# Interface edits in a minibinder against tartronate semialdehyde reductase

## The starting interface

The starting design is a 65-residue minibinder that lays two helices across a largely helical surface of bacterial tartronate semialdehyde reductase.

Target sequence: MTMKVGFIGLGIMGKPMSKNLLKAGYSLVVADRNPEAIADVIAAGAETASTAKAIAEQCDVIITMLPNSPHVKEVALGENGIIEGAKPGTVLIDMSSIAPLASREISEALKAKGIDMLDAPVSGGEPKAIDGTLSVMVGGDKAIFDKYYDLMKAMAGSVVHTGEIGAGNVTKLANQVIVALNIAAMSEALTLATKAGVNPDLVYQAIRVDWRAVPCWMPKRRW

Starting binder: MSAEELIELIKQMIEEQIDELEFDLEMLEEESDDDDDDDDEENEAMKEVVQRQIERLRRTLRLFQ

Modelled complex:
């Protein structure tokens, strides 16, 4: 079986993700509005097509990595979208961070045409997109998840099924809550030390051994 | 790292997370203009949780004032 993978969206996250798929040996057909991003990924071995429809006509699985819900809806369901080119049995893996409700609505519309969907947002930011160590949180049908596990794992340090369609983006939002609370907790703890006249950097160094690093915290520090 | 450099890094992390949460909130608000009431309750609950964290981080940021 020679699987051809569509990849739509070559921004800060999508470009390195697509390159990791190429490094893993996948055949890609890519699209983006930025011709420089397309050229860069073609130089790494990808093909290109002009529309999401044209990608869907030649790919059995399509990954989207787009800025928001309206962009995903347009690419999936709009004019020259995936829905116009895909055959029954095609799978959309949407790795964008969008509203869980939007994922469910898009999935329902695609399912009417025999197209399956996973919502598979990521966590880890650009450094982990480059390294291929993203955390991928996936909602959708378990059998479809299992079928495309290796594809998603090529871009990831972990790939976890968290429930039905929409559960991936719910999990992403839940993670955002944890990150916010961890930042607030650390910030308030160090503020307490500062107001008490204690050097917060020394306090941080003393307690960091027991404190699990906030993921977004560690990538932003050089030491 | 100096204490001043650490404090500026923390303020930057707070501000960046607020920006991410505001993006998440905007994304959820776009869907809440939907016509169907069943999905509105779940979406509104998620918006409330996100808004609470934005407010928490803003209060935390004021501590560095």
């Amino acid at each position: 079986m020679t699987m051809k993978v569509g990849f739509i969206g070559l921004g800060i996250m999508g470009k390195p993700m697509s390159k990791n798929l190429l490094k893993a040996g996948y055949s890609l057909v890519v699209a983006d509005r930025n011709p420089e991003a397309i050229a860069d990924v073609i130089a790494a071995g990808a093909e290109t097509a002009s529309t999401a429809k044209a990608i869907a006509e030649q790919c059995d699985v399509i990954i989207t990595m787009l800025p928001n819900s309206p962009h995903v809806k347009e690419v999936a369901l709009g004019e020259n979208g995936i829905i116009e080119g895909a055959k029954p049995g095609t799978v959309l893996i949407d790795m964008s961070s969008i509203a869980p409700l939007a994922s469910r609505e898009i999935s329902e519309a695609l399912k009417a045409k025999g197209i399956d969907m996973l919502d598979a947002p990521v966590s880890g930011g650009e450094p982990k997109a480059i390294d291929g160590t993203l955390s991928v949180m996936v909602g959708g049908d378990k059998a479809i998840f299992d079928k495309y596990y290796d594809l998603m794992k090529a871009m990831a340090g972990s790939v976890v099924h968290t429930g039905e369609i929409g559960a991936g983006n719910v999990t992403k939002l839940a993670n955002q809550v944890i990150v916010a609370l961890n930042i607030a907790a650390m910030s308030e703890a160090l503020t307490l030390a500062t107001k008490a006249g204690v050097n917060p950097d020394l306090v941080y160094q003393a307690i960091r051994v027991d404190w699990r690093a906030v993921p977004c915290w560690m990538p932003k520090r050089r030491w | 790292m100096s204490a001043e450099e650490l404090i500026e890094l923390i303020k930057q992390m707070i501000e960046e997370q607020i920006d991410e949460l505001e993006f998440d909130l905007e994304m959820l608000e776009e869907e809440s203009d939907d016509d169907d009431d069943d999905d509105d309750e779940e979406n509104e609950a998620m918006k409330e949780v996100v808004q609470r964290q934005i407010e928490r981080l803003r209060r935390t940021l004021r501590l560095f004032q």

The binder's first helix runs from target Pro200, past target Ile183 and Gln176, to the target loop containing Ile98 and Ala99. The second returns along target Val177, Ala180, Ala184 and Glu188. All structures and binding outcomes here are computed, and none is measured. Each variant is built on and compared with the current lead, the best design up to that point.

## The central target helix and neighbouring loops

Glu31Met, in the first helix, likely leaves the binder on par with the starting design. Glutamate forms a salt bridge with target Lys73 but sits near the like charge of target Glu105. Methionine gives up both and adds contact with target Leu101, so gains and losses may cancel. The edit is not kept.

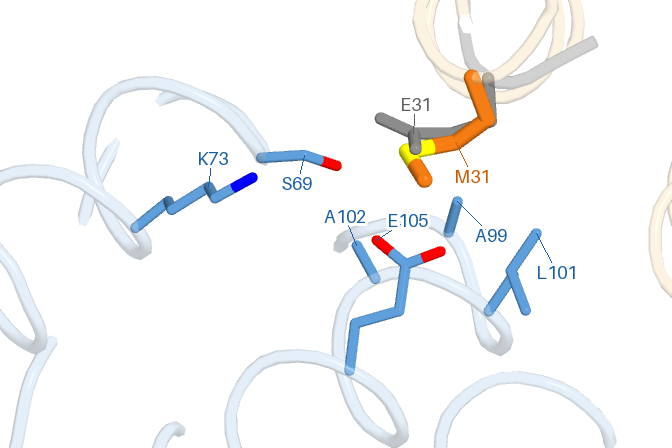
Glu31Met near target Lys73, Leu101 and Glu105, with the old side chain gray, the new one orange and target residues blue. Each close-up shows one of several predicted models, with close polar atoms joined by dashes; the text follows the consensus of the predictions, so the two can differ.

With Glu20His, Met27Tyr, Arg56Val and Leu57Asp, predicted affinity falls sharply, and no reliable bound arrangement emerges. Binder Leu57 normally rests on target Ala180 and Ala184, where burying aspartate could be costly. The hydrogen bond from binder Glu20 to target Gln176 is also at stake, so the cause is unresolved.

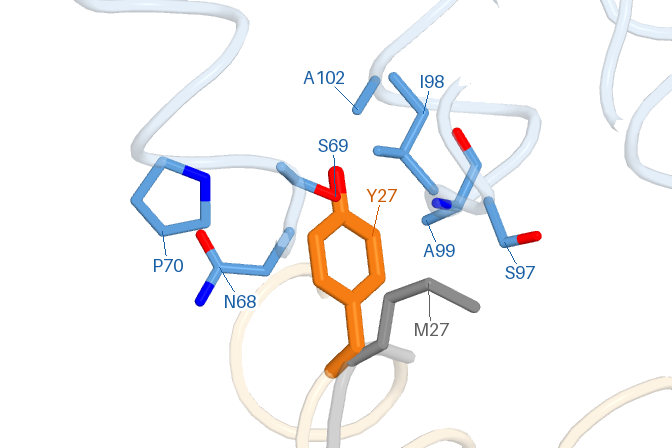
Met27Tyr, with the variant laid onto the earlier design's pose, near target Ile98 and Ala99.

Swapping in Gln17Tyr and Gln53His is predicted to make a far weaker binder. The glutamines, one on each helix, converge on target Ala180. Rigid rings may fit poorly there, although the variant's placement is too uncertain to show this.

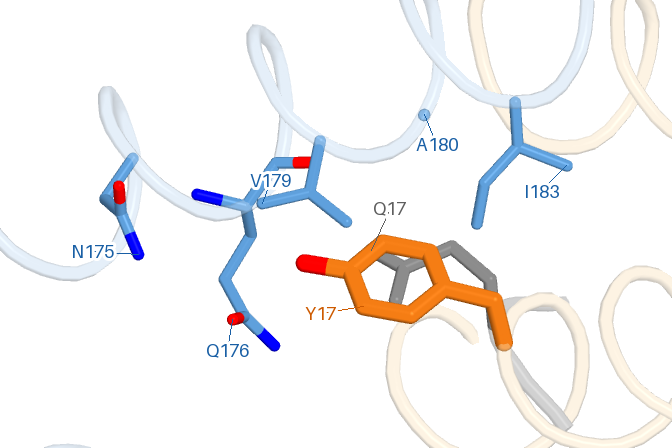
Gln17Tyr beside target Val179, Ala180 and Ile183.

One would expect the Met27Glu variant to bind more tightly than the current lead. Methionine lies against target Ile98 and Ala99. Glutamate stays against Ile98, reaches target Asn68, and hydrogen-bonds to target Ser69 and the backbone of Ser69 and Ala99. A carboxylate appears to satisfy polar groups that methionine leaves unused. This variant becomes the current lead.

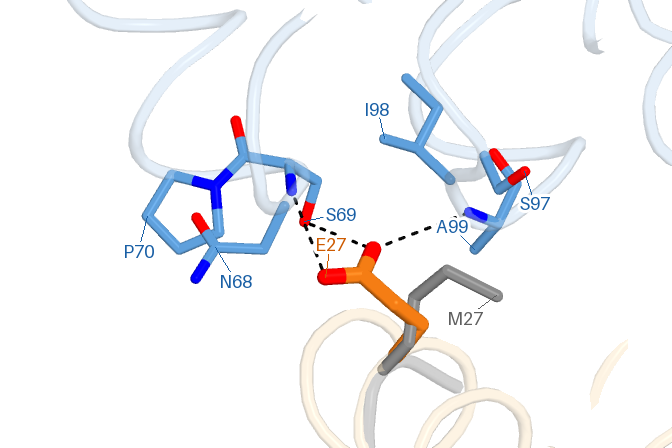
Met27Glu among target Asn68, Ser69, Ile98 and Ala99.

Glu30His, Glu42Ile, Val50Ala and Leu57Lys together likely give a much poorer binder, with no dependable docking. The edits remove the acid at binder position 42 that pairs with target Arg104, and again put a charge opposite target Ala180 and Ala184. Either could contribute.

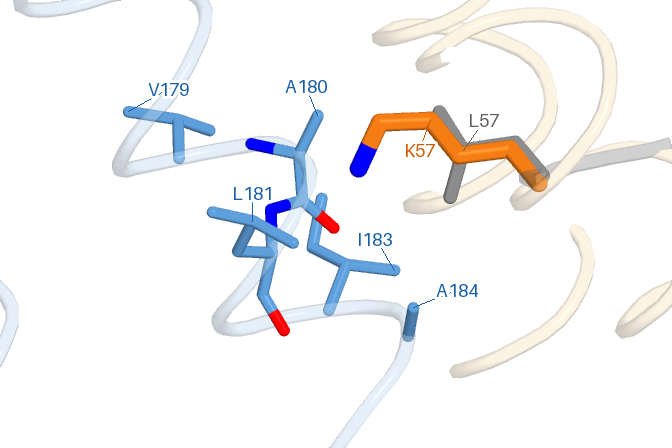
Leu57Lys, with the variant laid onto the earlier design's pose, facing target Ala180 and Ala184.

With Leu21Lys alone, predicted affinity drops steeply. The first-helix leucine only grazes target Gln176 and Ala180, yet the lysine variant has no well-defined complex. Such light contact does not explain the loss, which may reflect the cost of confining a charge at the centre of the interface.

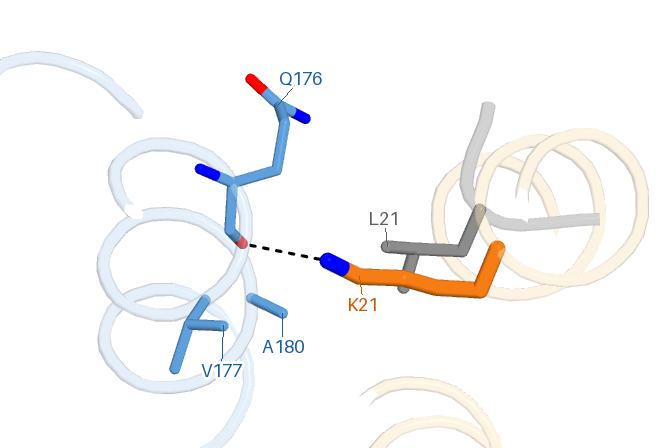
Leu21Lys near target Gln176, Val177 and Ala180.

Introducing Gln17Leu, Glu20Gln, Glu31Tyr and Thr60Leu is expected to weaken binding greatly. In the current lead, binder Gln17 and Glu20 hydrogen-bond to target Gln176, binder Glu31 pairs with target Lys73, and binder Thr60 bonds to target Glu188. The variant cannot be placed reliably, perhaps because so much polar pairing changes at once.

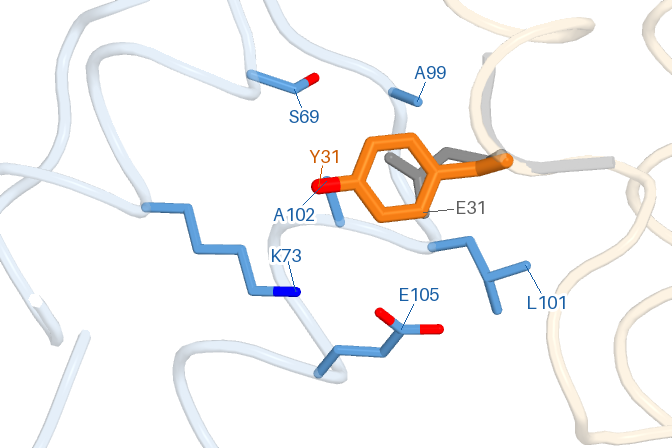
Glu31Tyr near target Lys73, Leu101 and Glu105.

The Phe23Val and Leu28Tyr variant would be expected to bind far more weakly. These first-helix positions normally meet target Asn68 and Leu173, respectively. Valine may fall short or tyrosine may crowd its site, but there is no trustworthy structure to decide between them.

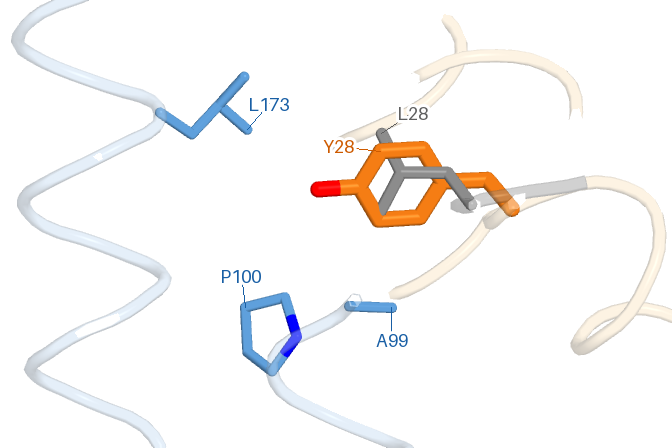
Leu28Tyr beside target Ala99, Pro100 and Leu173.

## Along the helices from the amino-terminal end

Leu6Lys, Ile14Met, Glu20Arg and Phe23Leu likely make a much poorer binder. Binder Lys6 trades packing against target Pro200 for a salt bridge with target Asp201, and binder Met14 settles onto target Ile183 and Ser187. However, position 20 loses its hydrogen bond to target Gln176, and position 23 leaves target Asn68. The new contacts apparently do not compensate.

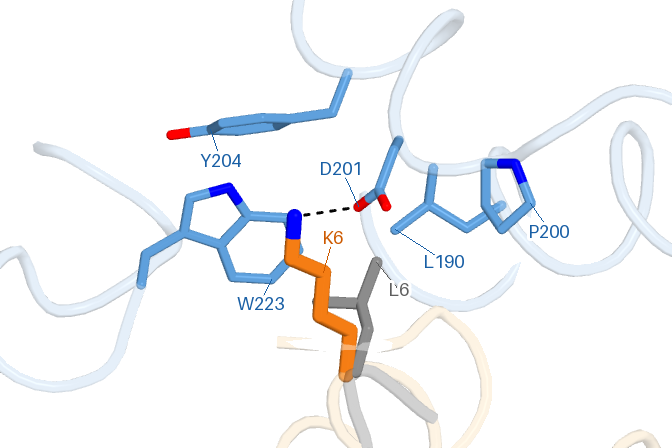
Leu6Lys near target Pro200, Asp201 and Trp223.

With Ile7Phe and Gln53Thr, predicted affinity rises. Binder Ile7 has no persistent target contact, whereas phenylalanine reaches target Thr191 and Thr194. The shorter Thr53 keeps target Val177 but releases target Ala180 and Leu181, while binder Arg56 gains a salt bridge with target Glu188. The benefit could come from the ring, a resettled second helix, or both. The pair is carried forward.

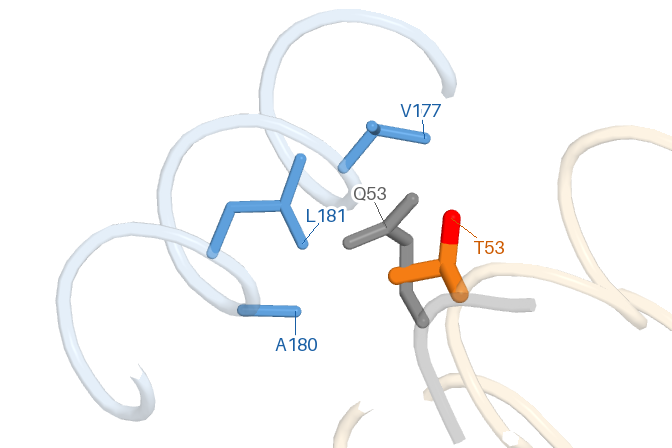
Gln53Thr facing target Val177, Ala180 and Leu181.

Swapping in Glu27Met and Leu28Glu is predicted to leave a far weaker binder, with no settled position on the target. The reversion removes the hydrogen bonds to target Ser69 and Ala99, and position 28 now presents a charge to target Leu173. Because the starting design docks with Met27, the reversion alone seems an incomplete explanation.

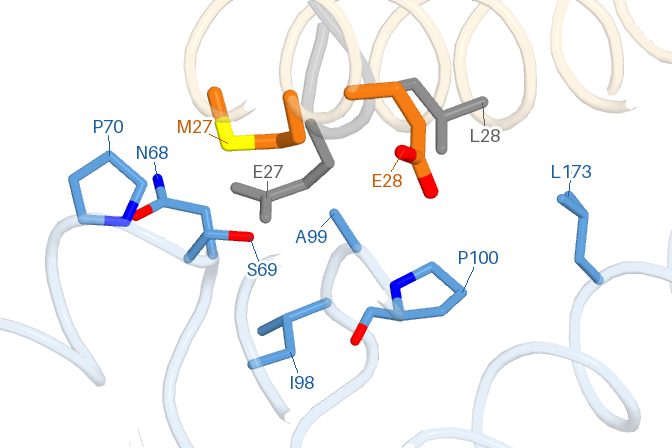
Glu27Met and Leu28Glu near target Ser69, Ala99 and Leu173.

One would expect the variant with Leu6Trp, Ile10Leu, Asp35Val and Phe64Val to bind more tightly. Where binder Leu6 meets only target Pro200, tryptophan also covers target Leu190 and Tyr204 and hydrogen-bonds to target Asp201. Val35, in the binder's connecting loop, gains contact with target Leu101. Binder Leu10 stays on target Ser187, and position 64 remains marginal. Added nonpolar burial is a plausible cause, though no edit is isolated. All four enter the current lead.

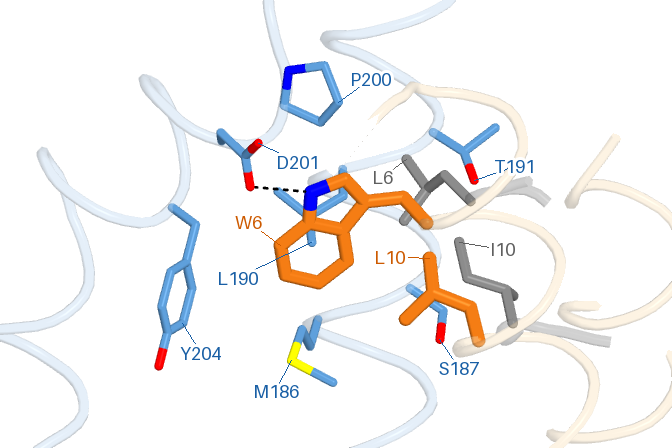
Leu6Trp and Ile10Leu near target Ser187, Leu190, Pro200, Asp201 and Tyr204.

## Polar contacts and the interface rim

Phe23His is likely on par with the current lead. Packing against target Asn68 gives way to a hydrogen bond with the backbone of target Pro67, while binder Glu27 loses its bond to target Ala99. The exchange appears even and is not retained.

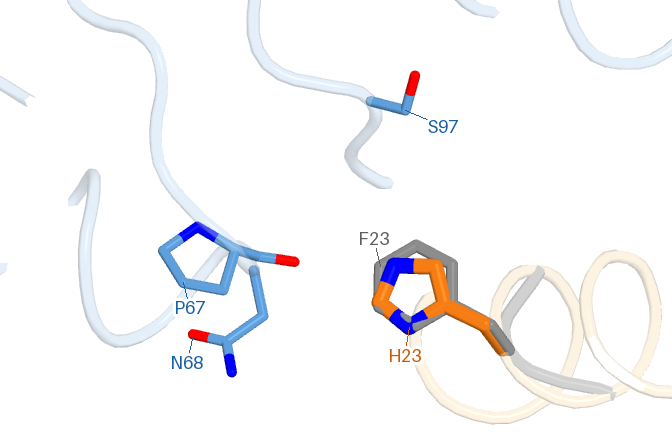
Phe23His beside target Pro67, Asn68 and Ser97.

With Thr60Ile, in the second helix, predicted affinity goes down. Isoleucine still touches target Ala184 and Glu188 but lacks the hydroxyl that bonds to Glu188. The salt bridge from binder Arg56 to that glutamate also disappears. This suggests that the target's carboxylate needs polar partners, which new packing elsewhere does not replace.

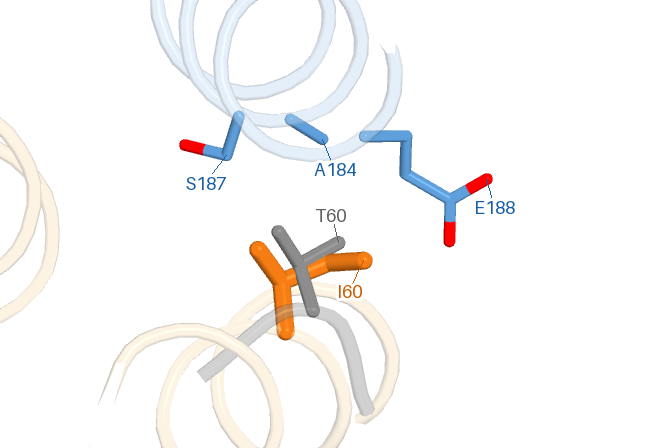
Thr60Ile facing target Ala184, Ser187 and Glu188.

Introducing Glu31Met into the current lead is predicted to leave an equally good binder. As before, methionine sheds both the attraction to target Lys73 and the repulsion from target Glu105, this time adding contact with target Ala99. Glutamate stays.

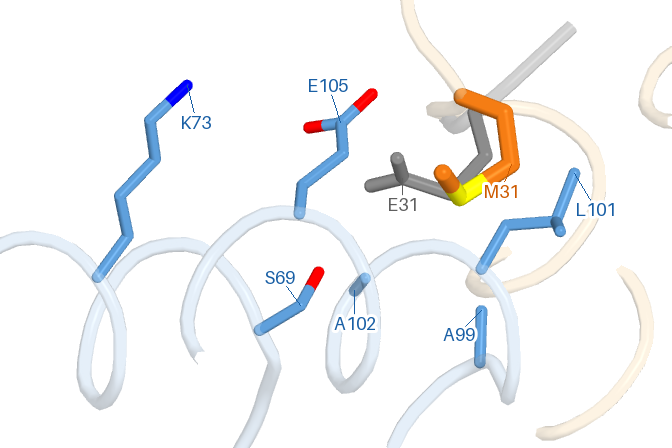
Glu31Met among target Lys73, Ala99, Leu101 and Glu105.

The Met1Arg and Gln17Ala variant would be expected to bind about as tightly as the current lead. The binder's first residue loses its backbone hydrogen bond to target Asp201. Binder Ala17 retains target Ala180 but gives up target Val179, Ile183 and the bond to the Gln176 backbone. New packing by binder Ala3, Phe7 and Leu63 may compensate. Gln17 thus seems dispensable here, but neither edit is kept.

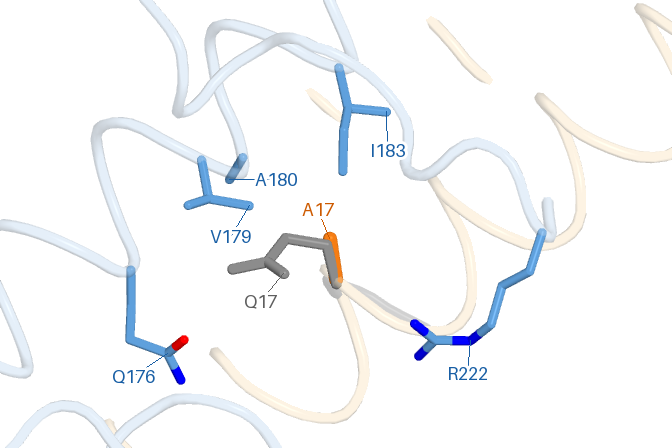
Gln17Ala near target Gln176, Val179, Ala180 and Ile183.

Leu21Glu, Leu28Met, Asp39Glu and Val49Ala likely give a poorer binder. Binder Glu39 gains a salt bridge with target Arg104, but positions 21 and 28 loosen from target Gln176 and Leu173, and position 49 loses its faint contact with target Val177. Binder Glu27 also detaches from target Ala99. The result fits an aversion to charge at position 21, without isolating it.

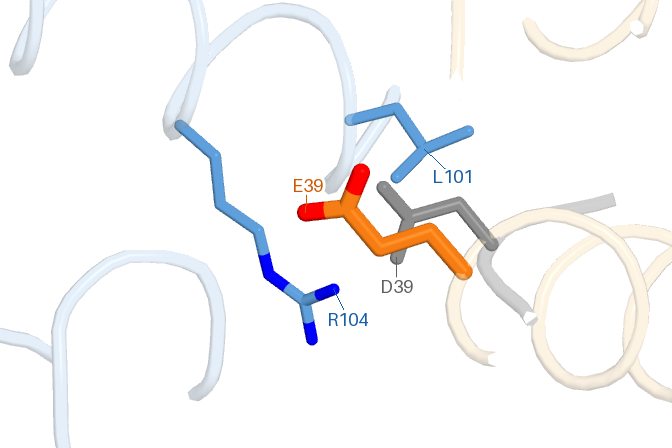
Asp39Glu beside target Leu101 and Arg104.

With Met46Gln, predicted affinity stays level. This second-helix side chain shifts from target Pro100 to target Leu173, apparently exchanging comparable packing, and the current lead is unchanged.

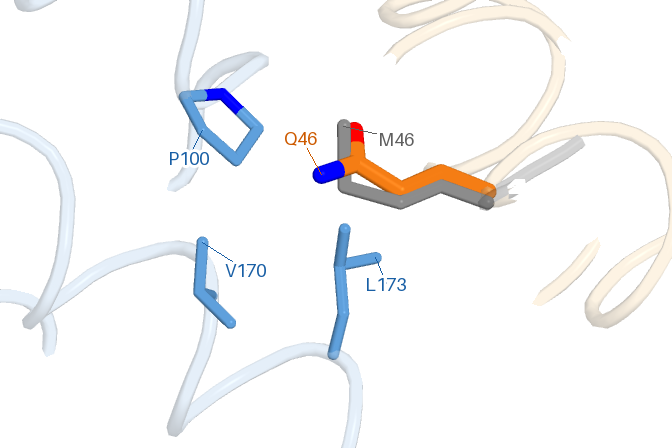
Met46Gln near target Pro100, Val170 and Leu173.

## The assembled interface

The best design carries Leu6Trp, Ile7Phe, Ile10Leu, Met27Glu, Asp35Val, Gln53Thr and Phe64Val. It is predicted to bind far better than the starting design, through a confidently modelled interface.

Final binder: MSAEEWFELLKQMIEEQIDELEFDLEELEEESDDVDDDDDEENEAMKEVVQRTIERLRRTLRLVQ

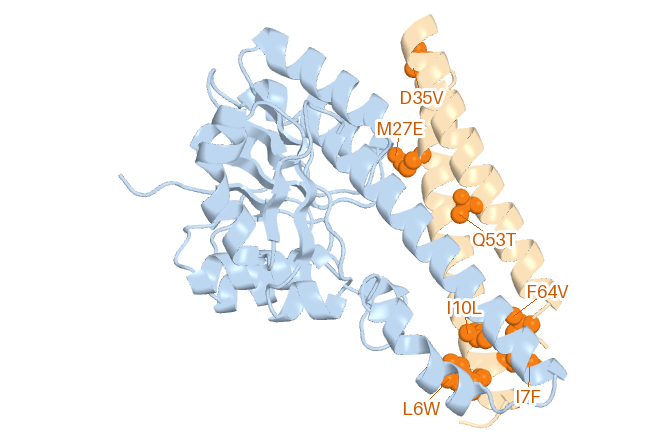
The whole final complex, with the target pale blue, the binder pale orange and side chains that differ from the start as orange spheres.

The predictions favor a binder that pairs the target's polar groups at specific sites. Glutamate at position 27, bonded to target Ser69 and the Ala99 backbone, and threonine at 60, bonded to target Glu188, are each supported by a single edit. Glu20, opposite target Gln176, seems worth preserving, although it changes only in combinations.

They also favor large aromatics at binder positions 6 and 7, over the target patch from Leu190 to Tyr204, a small nonpolar residue at 35, and a compact one at 53. That evidence comes from grouped edits. Positions 23, 31 and 46 tolerate histidine, methionine and glutamine, respectively, and position 17 tolerates alanine.

The predictions disfavor charge in place of the binder's leucines, most directly at 21 and, less certainly, at 28 and 57. They also caution against placing rings together at 17 and 53, and against relying on a new peripheral salt bridge to repay lost central packing or hydrogen bonds.